# Nanobody changes at the interface with a WYL domain-containing protein

The target is a WYL domain-containing protein from Myxococcota.

Target sequence: MSRADRLMDLVDVPRVREGAGAPPPELLRLFERAFTGGVGLGFAYVHREGHATMRRVEPHGLLVEPPVWYVVARDVDKGEPRTFRMDRIARPRLLPEVQFRPDPALVDAQLPDRERWRPLTAP

Starting nanobody, numbered sequentially along its chain: EVQLQASGGGLVQAGGSLRLSCAASRSIEDAIRSGWYRQAPGKQRELVASIALSGSTNYPDSVKGRFAISRDNAENTVYLQMNSLKPEDTAVYYCNTLIDDSRAFWGQGTQVTVSS

Predicted structure:
Amino acid sequence: MSRADRLMDLVDVPRVREGAGAPPPELLRLFERAFTGGVGLGFAYVHREGHATMRRVEPHGLLVEPPVWYVVARDVDKGEPRTFRMDRIARPRLLPEVQFRPDPALVDAQLPDRERWRPLTAP
Amino acid sequence: EVQLQASGGGLVQAGGSLRLSCAASRSIEDAIRSGWYRQAPGKQRELVASIALSGSTNYPDSVKGRFAISRDNAENTVYLQMNSLKPEDTAVYYCNTLIDDSRAFWGQGTQVTVSS
Repeated sequence: MSRADRLMDLVDVPRVREGAGAPPPELLRLFERAFTGGVGLGFAYVHREGHATMRRVEPHGLLVEPPVWYVVARDVDKGEPRTFRMDRIARPRLLPEVQFRPDPALVDAQLPDRERWRPLTAP
Repeated sequence: EVQLQASGGGLVQAGGSLRLSCAASRSIEDAIRSGWYRQAPGKQRELVASIALSGSTNYPDSVKGRFAISRDNAENTVYLQMNSLKPEDTAVYYCNTLIDDSRAFWGQGTQVTVSS
């Protein structure tokens, strides 16, 4: 099984770095660890009106649309794809009990526009 | 759940214009991205226009300068203005929207036929 081609490219950090809505470095680091390690990510998701719900997800990709960054994921409890604004994620943590393989097809199904974006590639 | 209703297709002569509408059953003000796609017989579905939350738009070269996507949040509707239509624009056109904390939703297709 190959995790070899996580096709969203983050190497051009200066171009995306200082936009409004960029995630805290710690959140981005936890995303990277969950993605490369094939383990889940847990967090409180804070909706527009301030309501929070707890989420357990498989983080399959990262969409950067300045000024907003998103996690493209599968919601473990609902069993379906979800895309989350990173600026609405609070108290993120790794979930070693959730294991998965990143799936570019899940990302493509949410965002059929492969000519415009590439899946994340881990160093 | 979001219901999307695509409309505005029809038969038009080459060089003509059409405006497609994609009406959503609820607010799309916070949509991550909305888009229009088309599929001609025997071809894969392709993106023809997208609009992001920021209002930033994207078009493939085949339609750039001829097609324009826009969003009316008060009417929960995304539009595709198609100008200078060519026979090769003949296809079924589909709209979609990707909502925060949700999956993508798709409308039914609307046929656009461009005659010589």

All structures and binding outcomes here come from computation, not from measurement.

## CDR3 and CDR2 side chains

Trial 1 makes the change S102L in the binder's CDR3, where serine only grazes target P81, R82, T83 and Q110. What S102L produces is unaltered predicted binding, so the starting design remains the incumbent. Leucine likewise only brushes P81, R82 and T83, and its extra hydrophobic surface seems to find little to cover.

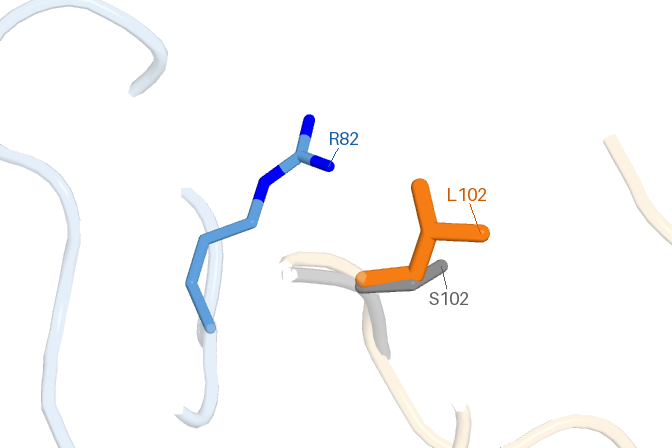
S102L beside target R82, with the old side chain in gray, the new one in orange and target residues in blue. Throughout, dashed lines are the polar contacts of just the one model drawn; the description keeps to bonds found in a majority of the models.

Trial 2 tests I99T, also in CDR3, where isoleucine makes slight contact with target T83. The predicted binding outlook is neutral, and the change is not kept. Threonine is just as marginal, which suggests that this side chain contributes little to the interface.

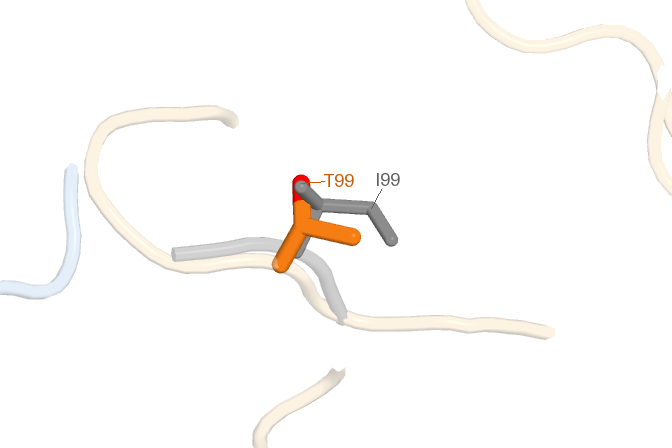
I99T, with no target residue near enough to be drawn.

Trial 3 combines L53Y and N58Y in CDR2. Binder L53 skims target Y70 and R85, while N58 rests against target R116. Benchmarked against the incumbent, the variant ranks higher for predicted binding and takes its place. Y53 lies against target V68, Y58 keeps the R116 contact, and binder D30 gains a salt bridge to target R88. The broad rings may cover more surface, but neither change can be credited separately.

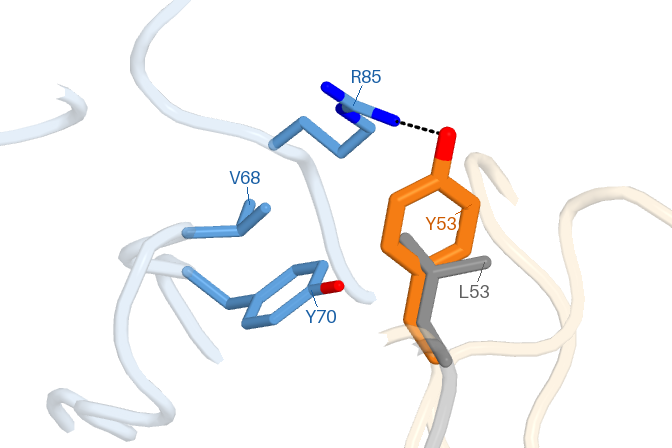
L53Y with target V68, Y70 and R85.

Trial 4 introduces N96V at the base of CDR3, where asparagine lightly touches target Q110 and P112. After N96V, the predicted affinity is lower, and the incumbent stands. Valine makes no consistent target contact. Binder R33 and L98 both lose their packing against target L111, and L98 also leaves T83, so the asparagine may help position its neighbors.

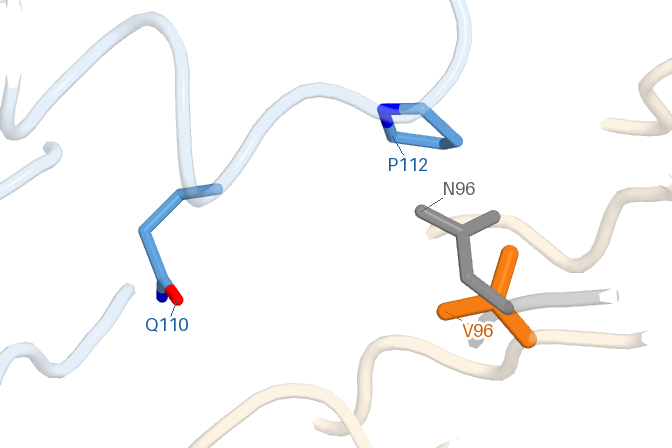
N96V with target Q110 and P112.

Trial 5 tries R103K in CDR3, where arginine leans on target P81. What R103K produces is essentially the same modelled binding, and it is not adopted. Lysine keeps the P81 contact, which either long, flexible side chain can apparently supply.

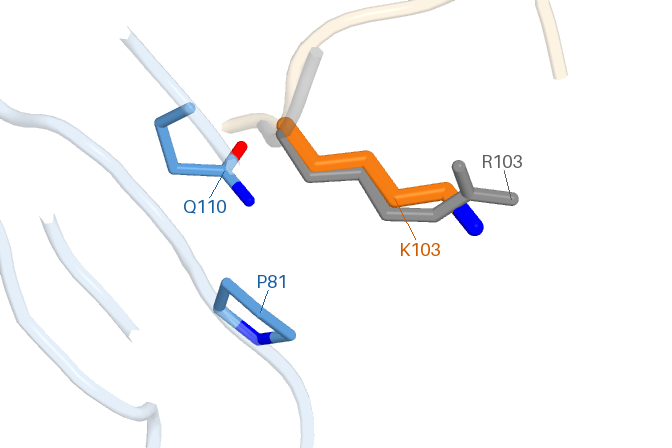
R103K with target P81 and Q110.

## CDR1 and CDR2 around target E65

Trial 6 makes R33G in CDR1. The arginine forms a salt bridge with target E65 and lies against L111. The predicted binding outlook is negative, so R33 stays. Glycine has no lasting target contact, and binder D100 and S102 lose hydrogen bonds to the target backbone. Losing both the charge pair and the packing probably accounts for the decline, and glycine may also loosen the loop.

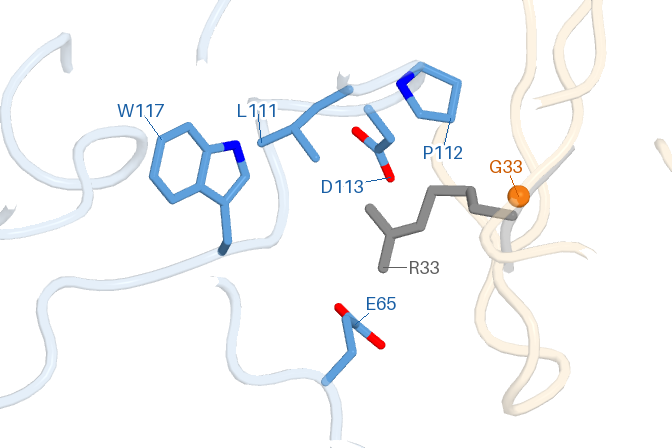
R33G with target E65, L111, P112, D113 and W117.

Trial 7 tests Y58K in CDR2, where tyrosine sits against target R116. Compared with the incumbent, the variant ranks about equally for predicted binding and is set aside. Lysine trades that packing for a salt bridge with target E115, plausibly an even exchange on a loop that offers both charges.

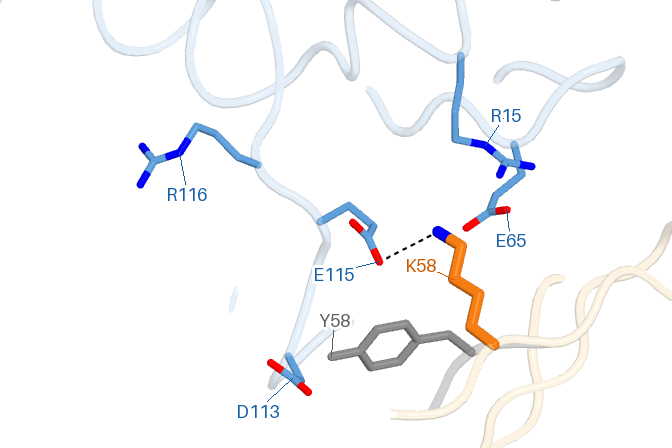
Y58K with target R15, E65, D113, E115 and R116.

Trial 8 pairs R33K in CDR1 with S54T in CDR2. Binder R33 contacts target E65 and L111, while S54 grazes P66 and P67. After both changes, the predicted affinity is about the same, and the incumbent is retained. Lysine preserves the E65 salt bridge and L111 packing, though it sits near the like charge of target R116, and threonine remains peripheral. Together with R33G, this suggests that position 33 benefits from a long, positive side chain.

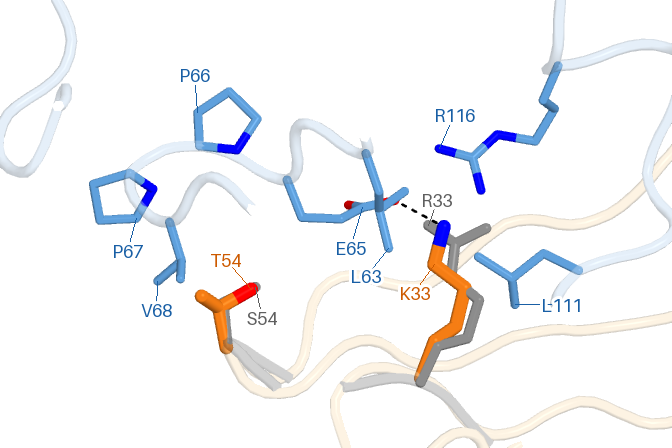
R33K and S54T with target L63, E65, P66, P67, V68, L111 and R116.

## The target's Q110 to E115 stretch

Trial 9 introduces A104L in CDR3. Alanine touches target Q110 and hydrogen-bonds to it through the binder backbone. What A104L produces is tighter predicted binding, and the variant becomes the incumbent. Leucine keeps both interactions and also reaches target P112, while the backbone of binder S102 exchanges a bond to target T83 for one to Q110. Added nonpolar contact with the proline ring is a likely source of the gain.

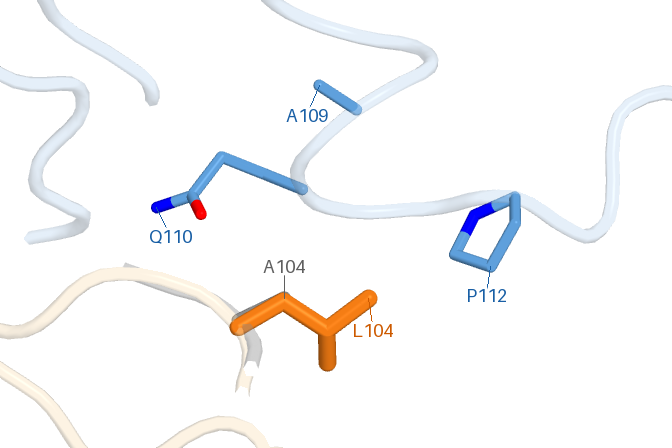
A104L with target A109, Q110 and P112.

Trial 10 tries A52N in CDR2, where alanine rests against target E65. The predicted binding outlook is neutral, and the change is dropped. Asparagine keeps that contact, but its amide appears to find no hydrogen-bond partner on the target.

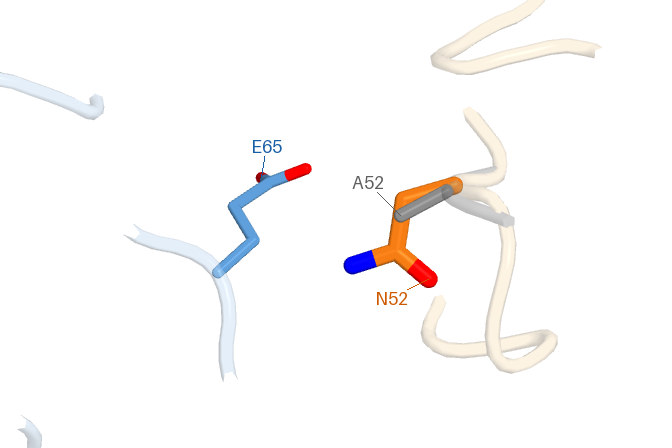
A52N with target E65.

Trial 11 combines A52Y in CDR2 with S102E in CDR3. Binder A52 touches target E65, and the S102 backbone bonds to target Q110. Set against the incumbent, the variant ranks higher for predicted binding, and both changes are carried forward. Y52 spans target E65 and E115 and hydrogen-bonds to the latter, while E102 keeps the backbone bond.

Binder R33 now forms a salt bridge with E115, bonds to the backbone of target P112 and D113, and no longer crowds R116. Tyrosine's reach, greater than asparagine's, may help organize this network, although the trial does not separate the two changes.

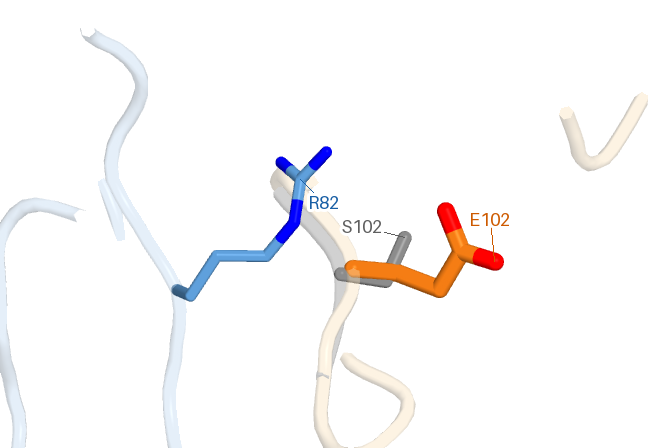
S102E with target R82.

## CDR1 and CDR3 against the target's strands

Trial 12 makes I32S in CDR1, where isoleucine nestles against target Y70 and T83. After I32S, the predicted affinity is far lower, and the change is rejected. The variant cannot be placed reliably on the target, so its contacts are unknown. A small polar serine presumably cannot replace the hydrophobic bulk that seats CDR1 on these strands.

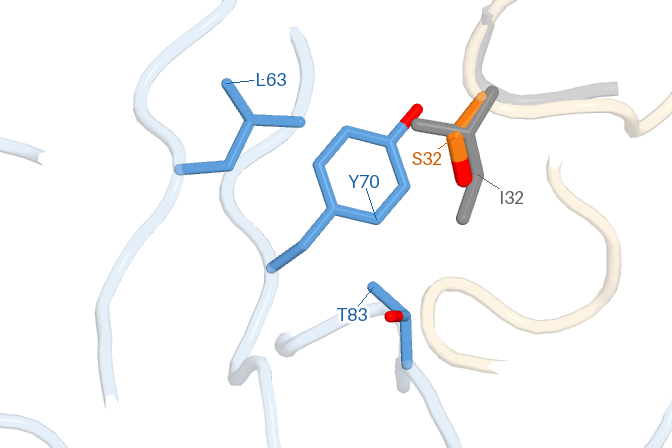
I32S, with the variant laid onto the earlier design's pose, beside target L63, Y70 and T83.

Trial 13 pairs D30W in CDR1 with D100Q in CDR3. Binder D30 forms salt bridges with target R48 and R88. D100 also pairs with R88, hydrogen-bonds to target Y45 and lies against Y45 and R85. What the pair produces is weaker predicted binding, leaving the incumbent in place. W30 rests on R48, and Q100 retains the Y45 bond and R85 contact, but their salt bridges are gone. Removing negative charge from this arginine-rich patch is the probable cost, though each change's share is unknown.

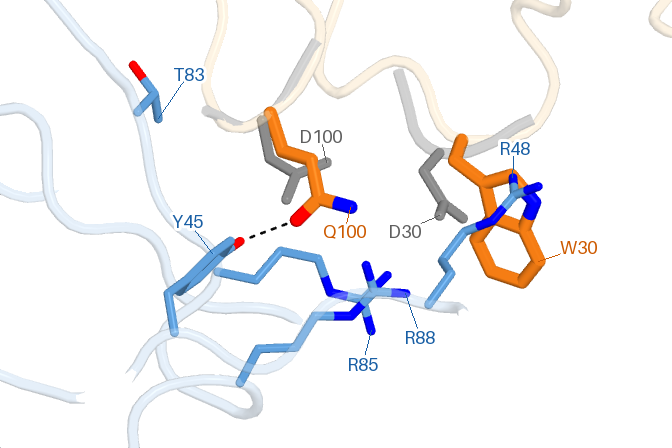
D30W and D100Q with target Y45, R48, T83, R85 and R88.

Trial 14 combines S50L in CDR2 with D101I in CDR3. Binder S50 hydrogen-bonds to target E115. D101 sits against target Y45, H47 and F84, forms salt bridges with R55 and R82, and bonds through its backbone to R82 and T83. The predicted binding outlook is strongly negative, and neither change is kept. The binder shifts: L50 meets target P112 and D113, while I101 merely brushes T83. Each change removes polar interactions, so either could contribute.

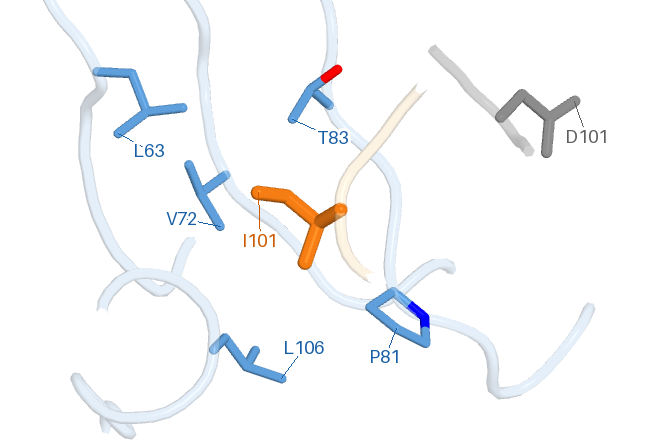
D101I, with the old binder laid onto the new pose, beside target L63, V72, P81, T83 and L106.

Trial 15 tests D101L alone, replacing the aspartate that pairs with target R55 and R82. Benchmarked against the incumbent, the variant ranks far lower for predicted binding and is discarded. Leucine keeps the backbone bonds and the packing against target Y45, H47 and F84, but forms no salt bridge. Binder R33 and Y37 also lose bonds to the target backbone. A similar shape seems insufficient here without the negative charge.

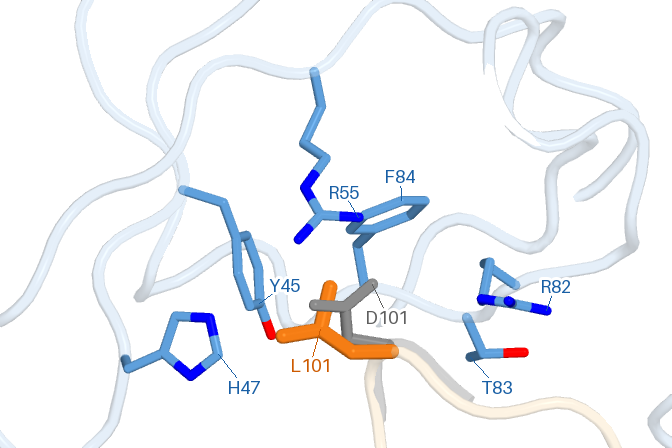
D101L with target Y45, H47, R55, R82, T83 and F84.

Trial 16 makes D101Q and E102D in CDR3. Binder D101 bridges target R55 and R82, and the E102 backbone bonds to target Q110. After these changes, the predicted affinity is lower, and the incumbent holds. Q101 keeps the packing and backbone bonds and hydrogen-bonds to R55, while D102 loses the Q110 bond. A neutral amide probably substitutes only partly for the carboxylate, though E102D may share the cost.

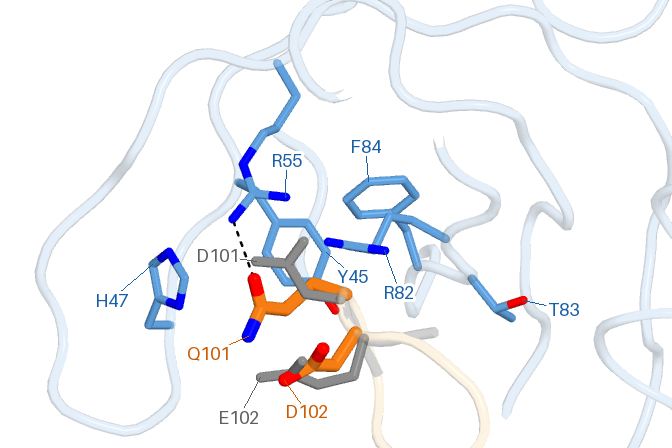
D101Q and E102D with target Y45, H47, R55, R82, T83 and F84.

Trial 17 joins Y58H in CDR2 to D100K in CDR3. Binder Y58 now lies against target E115, while D100 contacts target Y45 and R85 and pairs with R88. What this combination produces is much weaker predicted binding, so it is not adopted. H58 touches target R116. K100 still lies along Y45 and R85, but loses the Y45 hydrogen bond and brings positive charge close to R88. Repulsion is a plausible cause, although Y58H is not tested alone.

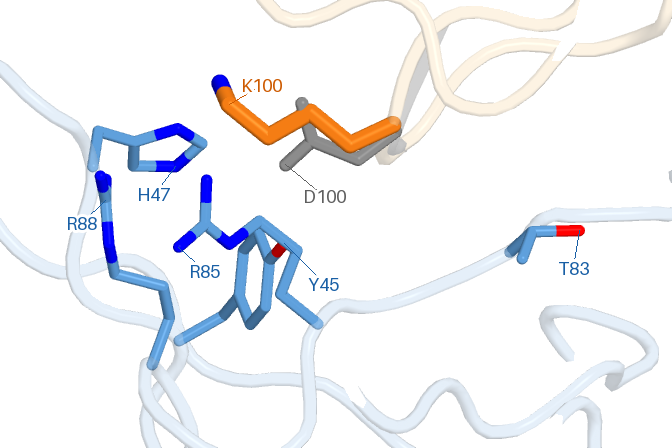
D100K with target Y45, H47, T83, R85 and R88.

Trial 18 introduces D101Y and R103Y in CDR3. Binder D101 pairs with target R55 and R82, while R103 at this stage only skims target E80, P81, R82 and Q110. The predicted binding outlook is sharply negative, and the incumbent is unchanged. Y101 extends its packing to target R55 and K78 and hydrogen-bonds to R55, while Y103 stays marginal. As with the other replacements at 101, the salt bridges vanish, and added surface apparently does not compensate. An effect of R103Y cannot be excluded.

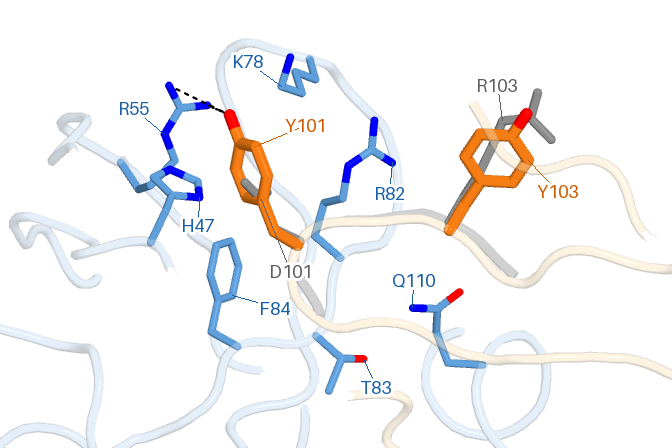
D101Y and R103Y with target H47, R55, K78, R82, T83, F84 and Q110.

## The interface as a whole

The best design is the trial 11 variant, which carries A52Y, L53Y, N58Y, S102E and A104L. Its predicted binding is far better than that of the starting design, and its interface is modelled with confidence.

Final sequence: EVQLQASGGGLVQAGGSLRLSCAASRSIEDAIRSGWYRQAPGKQRELVASIYYSGSTYYPDSVKGRFAISRDNAENTVYLQMNSLKPEDTAVYYCNTLIDDERLFWGQGTQVTVSS

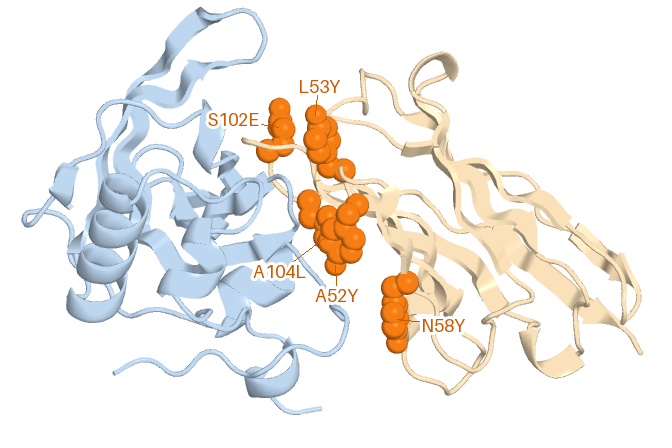
The final complex, with the target in pale blue, the binder in pale orange and side chains that differ from the start as orange spheres.

The predictions favor acidic binder residues facing the target's basic patch. The clearest case is D101, paired with target R55 and R82 while its backbone bonds to T83. Binder D100 and D30 complement target R88 and R48, although they are only tested in combined changes.

They also favor hydrophobic side chains at binder position 32, against target Y70 and T83, and at 104, against Q110 and P112. Position 33 suits a long, positive residue near target E65 and E115, and N96 appears to support the surrounding packing. Tyrosines at binder 52, 53 and 58 belong to improved combinations that cover target E65, V68 and E115, with lysine an even substitute at 58. Positions 99, 102 and 103 tolerate the single changes tried.

The predictions argue against removing or reversing the charges that face the target's arginines, cutting back the side chains at binder 32 or 33, and placing valine at 96.